The target is TDP-4-oxo-6-deoxy-alpha-D-glucose-3,4-oxoisomerase from an unclassified Shimia, possibly just one domain of it.

Target sequence: MHIFQGAVADLPEGVRFLEYDKIADARGSLIPFDMDKLPFLPQRLFLVEGAQGGSRRGQHAHRTAQQLFCCVSGRVGIQVRNGAQSTRFDLVPDGVVALIEAGTWSAQTYRSKKDRLLVLSSERYSKDSYLD

Starting nanobody, numbered sequentially along the chain: QVQLVESGGGSVQAGGSLRLSCAASGSTGPIFLMGWYRQAPGKQRELVAAIIGEDVELYADFVKGRFTISRDNAKNTVYLQMNSLKPEDTAVYYCKAIVILSRDTGETQDYWGQGTQVTVSS

This is the structural model for those sequences.
């Protein structure tokens, strides 16, 4: 199994994309996230499920935490902003994931409860981790 | 060695349309990213749109639905359809490809096209 880690620096600034292999056969598919192939050692992970009729989450930056966004179901819209640059993209469960660097504002848009995002964070939860 | 050849630039009036194309030749490895950047005089080069992997389409917010990136997988060619062009879209547009050299190490190589001028007059 092979993992490509993001060489796409600054696309957009503060976001990097990584591609993990998707292995498919008659039983379905597998996307392995080996710990030594992650861009940081996760201290927290959580699964977000959208709401019927849509929902929007995030809308902040983290002071020091990095986050890895991995769509596990459906199609999750991501918007990122850093300085003058703002970019949007949709993640799908195809092995391409987004690394959101510390200080980068991001938001997630879910269109239904079928949309699910797995988030890996470099830090445990803290109420003081957010930037204004 | 990968070579990127852009075409489709030119001059148009505001509100007009252009379609850029970029063909990759000589590629022997998988392409991780193919897309478009632009650089206006005195400004830094900035992302416009890209396709990552097979299905992820990335757009800068200033595009606001006016541009559409697409790909012809059989020809290793990416297109940028630019509609509702504005004078501030005036720039040199560069094709970029990122080719995977080793999936084991994550080593890649960036390639750039020569650039194609887009000029939008008011």
């Amino acid at each position: 199994m092979h993992i490509f880690q993001g060489a796409v620096a600054d696309l957009p600034e503060g976001v990097r994309f990584l591609e993990y292999d998707k292995i498919a056969d008659a039983r379905g598919s597998l996307i392995p996230f080996d710990m030594d192939k992650l861009p940081f050692l996760p201290q927290r992970l959580f699964l977000v499920e959208g709401a019927q009729g849509g929902s929007r989450r995030g809308q902040h930056a983290h002071r020091t935490a990095q986050q890895l966004f991995c769509c596990v179901s459906g199609r999750v819209g991501i918007q990122v902003r850093n300085g003058a640059q703002s970019t949007r993209f949709d993640l799908v469960p195809d092995g391409v994931v987004a690394l959101i660097e510390a200080g980068t504002w991001s938001a997630q848009t879910y269109r239904s409860k079928k949309d699910r995002l797995l988030v890996l964070s470099s830090e445990r939860y803290s109420k003081d981790s957010y930037l204004d | 060695q990968v070579q990127l050849v852009e075409s489709g630039g030119g001059s148009v009036q505001a509100g007009g349309s252009l379609r850029l194309s970029c063909a990759a030749s000589g590629s022997t490895g998988p392409i991780f990213l193919m897309g478009w950047y632009r650089q206006a005089p005195g400004k830094q080069r900035e992302l416009v749109a890209a396709i990552i992997g097979e299905d992820v389409e990335l757009y800068a917010d200033f595009v606001k639905g006016r541009f559409t990136i697409s790909r012809d997988n059989a020809k290793n060619t990416v297109y940028l359809q630019m509609n509702s062009l504005k004078p501030e879209d005036t720039a040199v547009y560069y094709c970029k490809a990122i080719v995977i050299l080793s999936r084991d190490t994550g080593e890649t190589q960036d390639y750039w096209g020569q650039g194609t001028q887009v000029t939008v007059s008011s």

Every structure and effect described here is a computed prediction, not a measurement.

What does G53D do in the binder's CDR2, where the glycine only grazes target E19 and V96?

It brings a large predicted loss against the starting design, which serves as the first baseline. The variant cannot be placed reliably on the target. An added carboxylate may be repelled by target E19, or the side chain may crowd a spot that suits glycine.

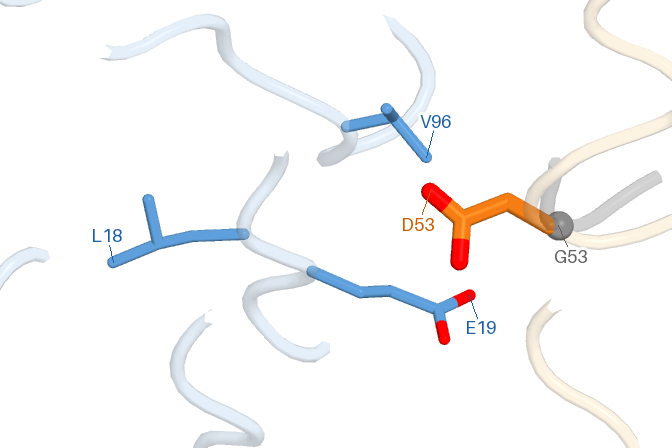
G53D laid onto the baseline pose near target L18, E19 and V96, with the old residue gray, the new one orange and target residues blue. Dashes in these pictures mark polar contacts in a single prediction; the text goes by what most predictions agree on, which may be fewer bonds.

How does L58F+Y59F fare? Binder L58 rests against target L11, F17, T87 and F89, while Y59 makes a backbone-to-backbone hydrogen bond with target R88.

The pair is predicted to be very damaging, and no dependable binding mode emerges. Removing the tyrosine hydroxyl need not disturb a backbone bond, so crowding by F58 is plausible, though neither mutation is tested alone.

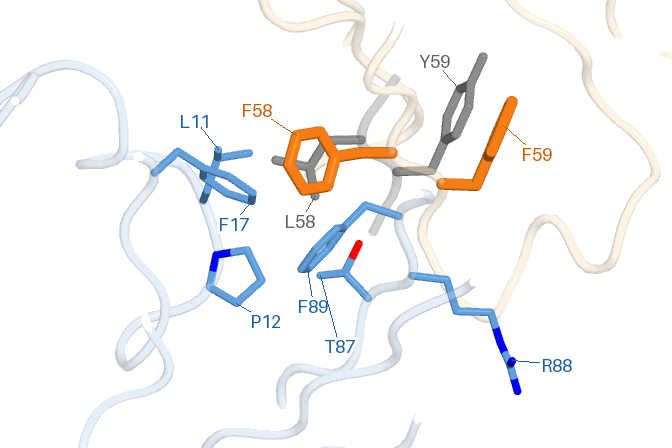
L58F+Y59F beside target L11, F17, T87, R88 and F89.

In CDR3, binder G106 brushes target I3, F4 and Q5. What follows from G106A?

It is predicted to be tolerated, with no real change, and the baseline stays. A106 only skims target F4, and binder R103 loses its salt bridge to target E19, which suggests that this bridge contributes little.

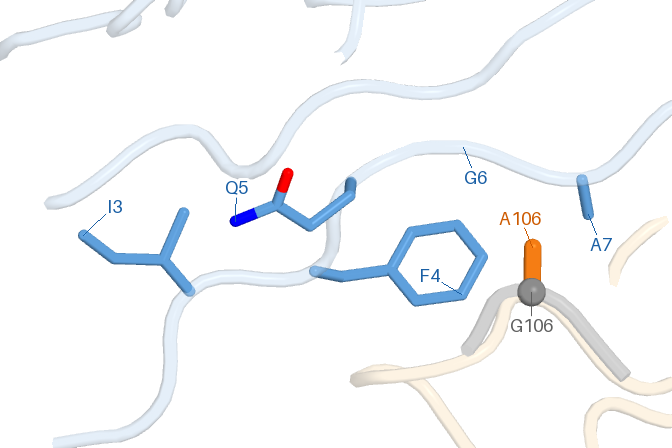
G106A alongside target residues I3 through A7.

What happens with D55G+E57G+Q109Y? Binder D55 sits near the similarly charged target D94, E57 lightly contacts target R88, F89 and D90, and Q109 in CDR3 has no consistent partner.

The result is a predicted loss, with no trustworthy placement. Two new glycines might loosen CDR2 enough to outweigh any relief of charge repulsion, but the three effects cannot be separated.

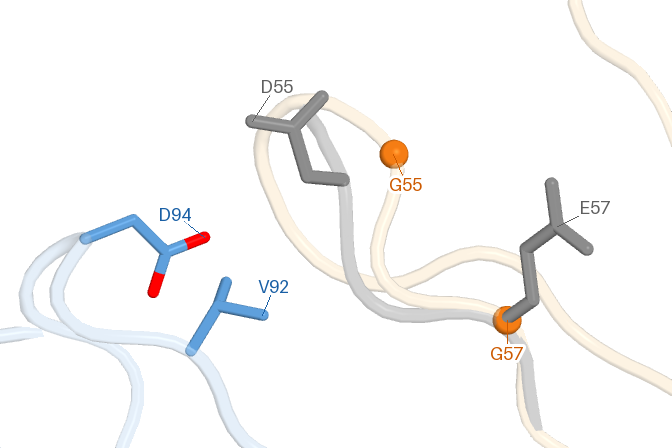
D55G+E57G near target V92 and D94.

Binder I52 lies against target F17 and V96, and V56 also leans on V96. What comes of I52E+V56L?

A large loss is predicted, and the modelled complex is too uncertain to show new contacts. Putting a carboxylate against a nonpolar patch is probably costly, although the larger L56 could also contribute.

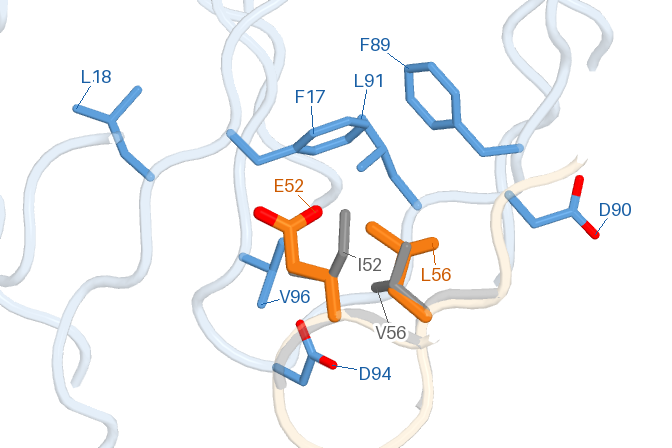
I52E+V56L laid onto the baseline pose near target F17, F89, D94 and V96.

How about I52G+D55H, which changes the same isoleucine on target F17 and V96 along with the aspartate near target D94?

This variant is predicted to be damaging and lacks a reliable pose. Glycine offers no side chain to cover the nonpolar patch, which may cost more than removing the negative charge returns.

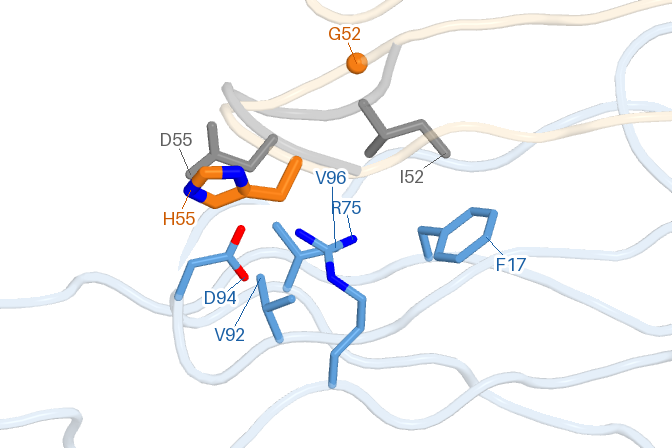
I52G+D55H with target F17, V92, D94 and V96.

What does D55R do alone, reversing the charge that faces target D94?

It gives a predicted gain and becomes the baseline. R55 lies against target V92, though it also approaches the positive target K22, and binder I98 loses contact with target V8. The likely benefit is that the clash between acids ends while arginine's long chain adds packing. The earlier losses involving position 55 came with other mutations, so they do not show that aspartate is needed.

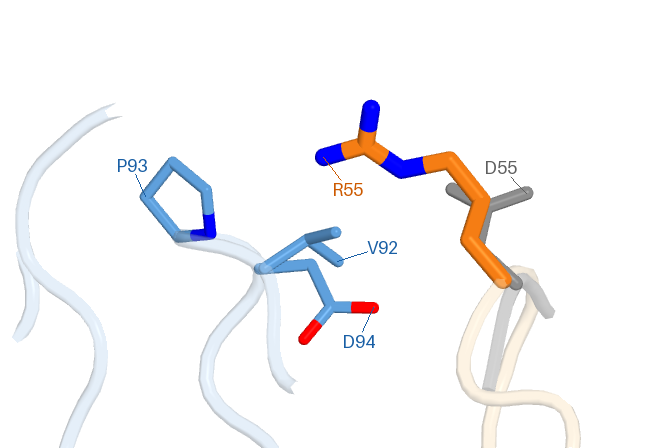
D55R beside target V92, P93 and D94.

With R55 in place, what is the effect of P30R+K96F? Binder P30 in CDR1 makes no lasting contact, and K96 in CDR3 just reaches target D10.

The pair is predicted to be advantageous, and both mutations join the baseline. R30 has no regular partner in this model and F96 only grazes target L11, but binder L47 now meets target P12 and V56 meets target F89. The benefit may be indirect, since the mutated residues' own contacts do not explain it.

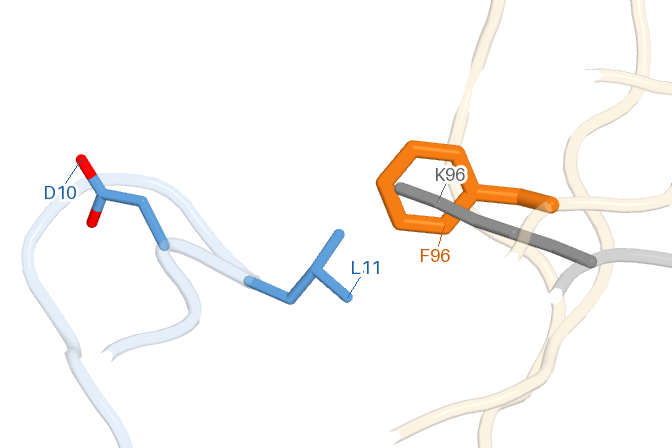
K96F near target D10 and L11.

Binder Y59 bonds through its backbone to that of target R88. How does Y59E compare?

A predicted loss follows. The backbone bond persists and binder I100 picks up target H2, but E59 forms no salt bridge with R88. The contacts leave the loss unexplained, and a nearby opposite charge evidently guarantees nothing.

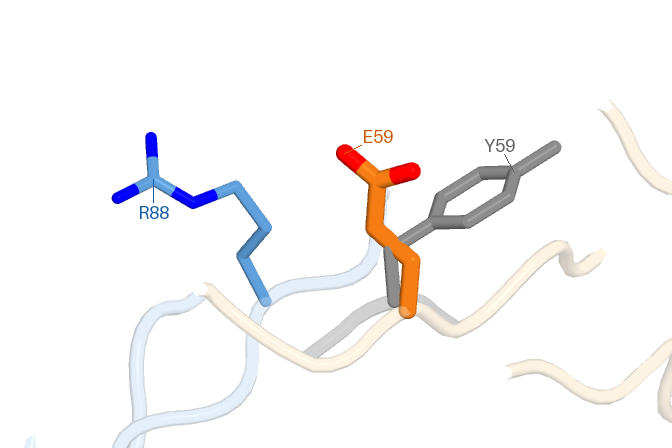
Y59E next to target R88.

What results from F32Y+L58I+Y59Q? Binder F32 in CDR1 presses on target F17 and E19, L58 now touches target P12, F17, T87 and F89, and Y59 holds its backbone bond to target R88.

The predicted loss is large. Y32 contacts target F4 instead, I58 touches target L11, F17 and T87, and Q59 keeps the bond. Binder V56 gains target F17, while L47 loses target P12. Lost packing on F17 at position 32 and on F89 at position 58 may both matter, but no single mutation can be blamed.

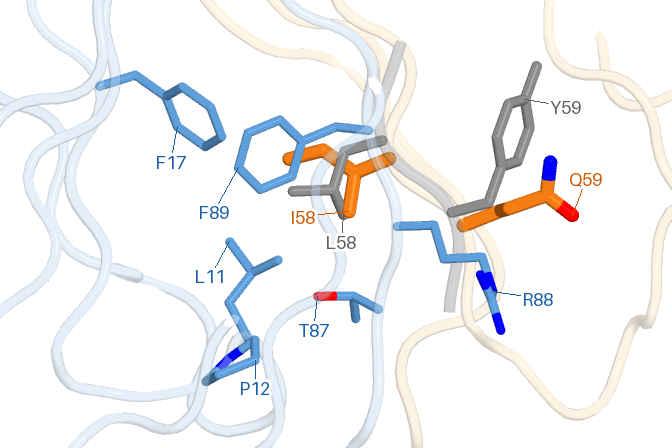
L58I+Y59Q among target L11, P12, F17, T87, R88 and F89.

Where does G53Y+L58V lead, given that binder G53 skims target E19 and V96, and L58 covers target P12, F17, T87 and F89?

It is predicted to be damaging. Y53 settles on target E19 and V58 touches target L11, F17, T87 and F89, while binder F32 loses both F17 and E19. The tyrosine may displace F32, although V58 cannot be ruled out as a cause.

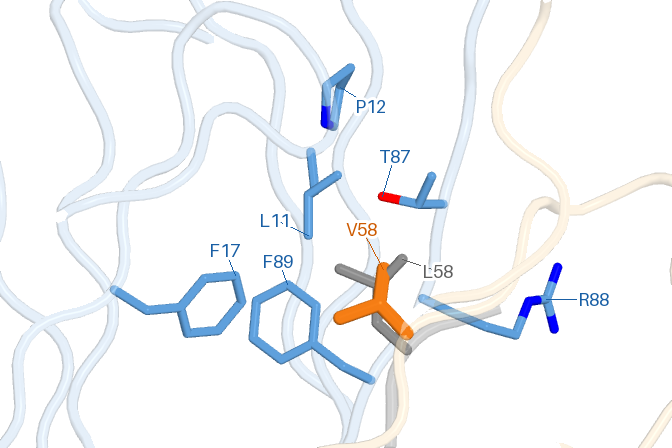
L58V facing target L11, P12, F17, T87 and F89.

What if F32K alone replaces the binder ring that sits on target F17 and E19?

The variant suffers a large predicted loss. K32 forms a salt bridge with E19 but gives up F17, and binder L47 parts from target P12. This isolated change suggests that aromatic packing at position 32 is worth more than an ion pair.

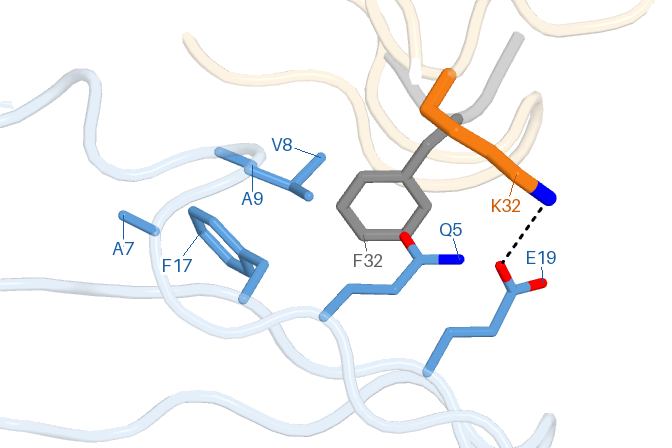
F32K with target V8, F17 and E19.

How does Y59N+I98E turn out? Binder Y59 has its backbone bond to target R88, and I98 in CDR3 makes only glancing contact with target L11.

It is predicted to be severely damaging. N59 keeps the bond, but the binder shifts: E98 brushes target Q5, L58 gains target L11 and L47 loses target P12. A charge near the target's nonpolar loop residues may drive the move, though N59 could share responsibility.

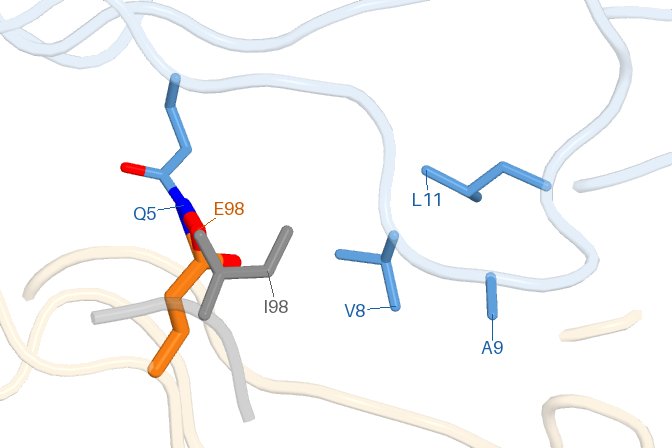
I98E near target Q5, V8, A9 and L11.

What about Y59R, which puts a positive side chain on the residue that bonds to the backbone of target R88?

The mutation is predicted to be tolerated, about level with the baseline, and is not kept. The bond remains, binder L58 gains target L11, and V56 loses target F89. Since glutamate keeps the same bond yet fares worse, the side chain seems to matter in a way that simple charge pairing with R88 cannot explain.

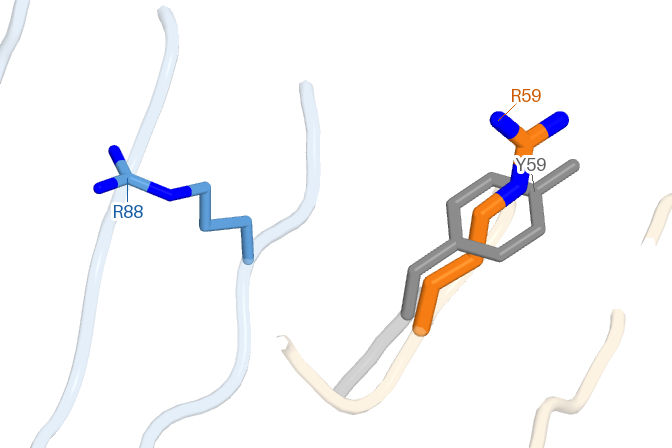
Y59R next to target R88.

What does L58A+I100V+D104Y do? Binder L58 contacts target P12, F17, T87 and F89, whereas I100 and D104 in CDR3 have no stable partners in the baseline.

Together they yield a predicted gain, and all three are carried forward. A58 retains only target F89, V100 meets target F4, Y104 has no regular contact, and binder L47 loses target P12. A small residue at 58 might let the surfaces settle together, or the F4 contact might compensate for lost packing. No variant isolates either explanation.

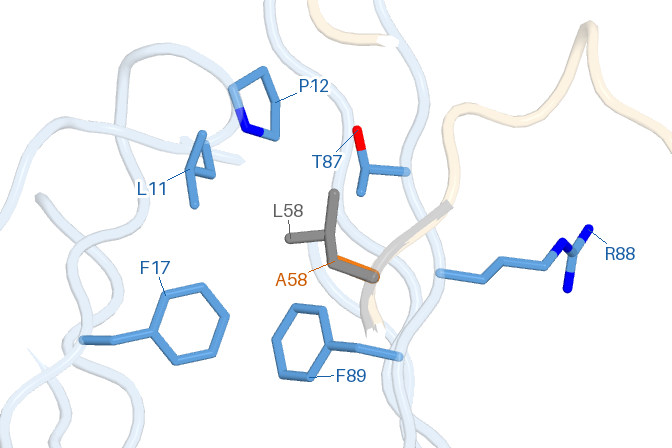
L58A facing target L11, P12, F17, T87 and F89.

Binder V56 rests on target F89 and V96. What difference does V56I make?

Essentially none is predicted, so the baseline keeps valine. I56 holds the same partners, and binder F32 adds a contact with target V96. The site appears to accept an extra carbon without rewarding it.

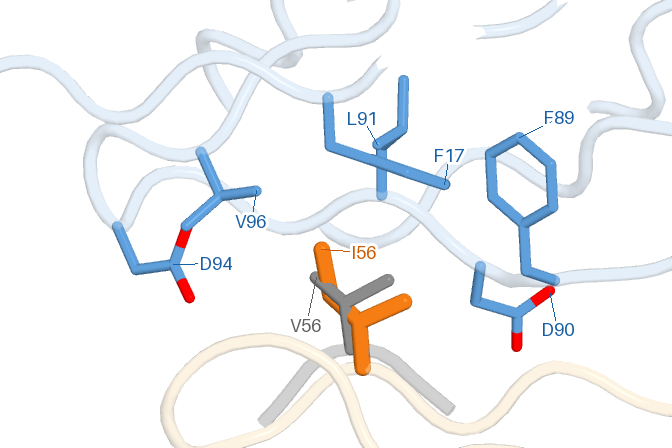
V56I among target F17, F89, L91 and V96.

The best design carries P30R+D55R+L58A+K96F+I100V+D104Y. It shows a large predicted gain over the start, and its interface is modelled with moderate confidence.

Final sequence: QVQLVESGGGSVQAGGSLRLSCAASGSTGRIFLMGWYRQAPGKQRELVAAIIGERVEAYADFVKGRFTISRDNAKNTVYLQMNSLKPEDTAVYYCFAIVVLSRYTGETQDYWGQGTQVTVSS

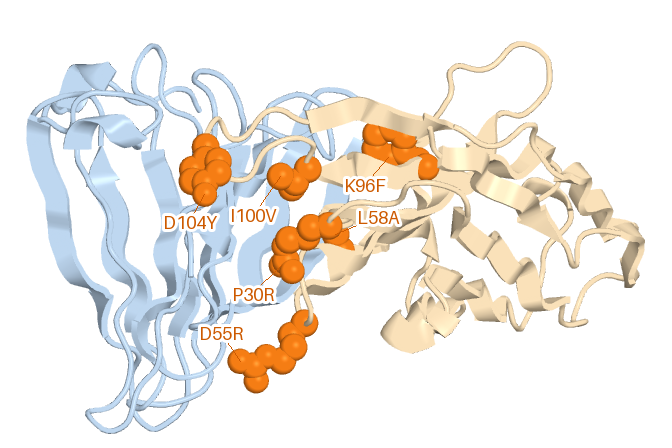
The whole final complex, with the target pale blue, the binder pale orange and side chains that differ from the start as orange spheres.

The predictions favor a binder that covers this target's nonpolar surface and hydrogen-bonds to the neighboring strand. Phenylalanine suits binder position 32, where it meets target V8, F17, L18 and E19. Aliphatic residues supply most of the remaining packing: binder I52 on target F17, valine or isoleucine at 56 on target F89 and V96, L33 and L47 on target L11, I98 on target A9, and V100 on target F4. Alanine suffices at 58, at least alongside I100V+D104Y.

Along the strand, binder position 59 bonds to the backbone of target R88 and accepts tyrosine or arginine. Framework D61, which is never varied, hydrogen-bonds to target Q79 and S86 and forms a salt bridge with R88. Arginine is favored over aspartate at binder position 55, and binder R30 pairs with target E19 in the final model, though its separate value is unknown.

The predictions argue most directly against lysine at binder position 32 and acidic residues at 53 or 59. Less certainly, because they appear only in combinations, they disfavor an acid at 52 or 98, new glycines in CDR2, and aromatic bulk at 53 or 58.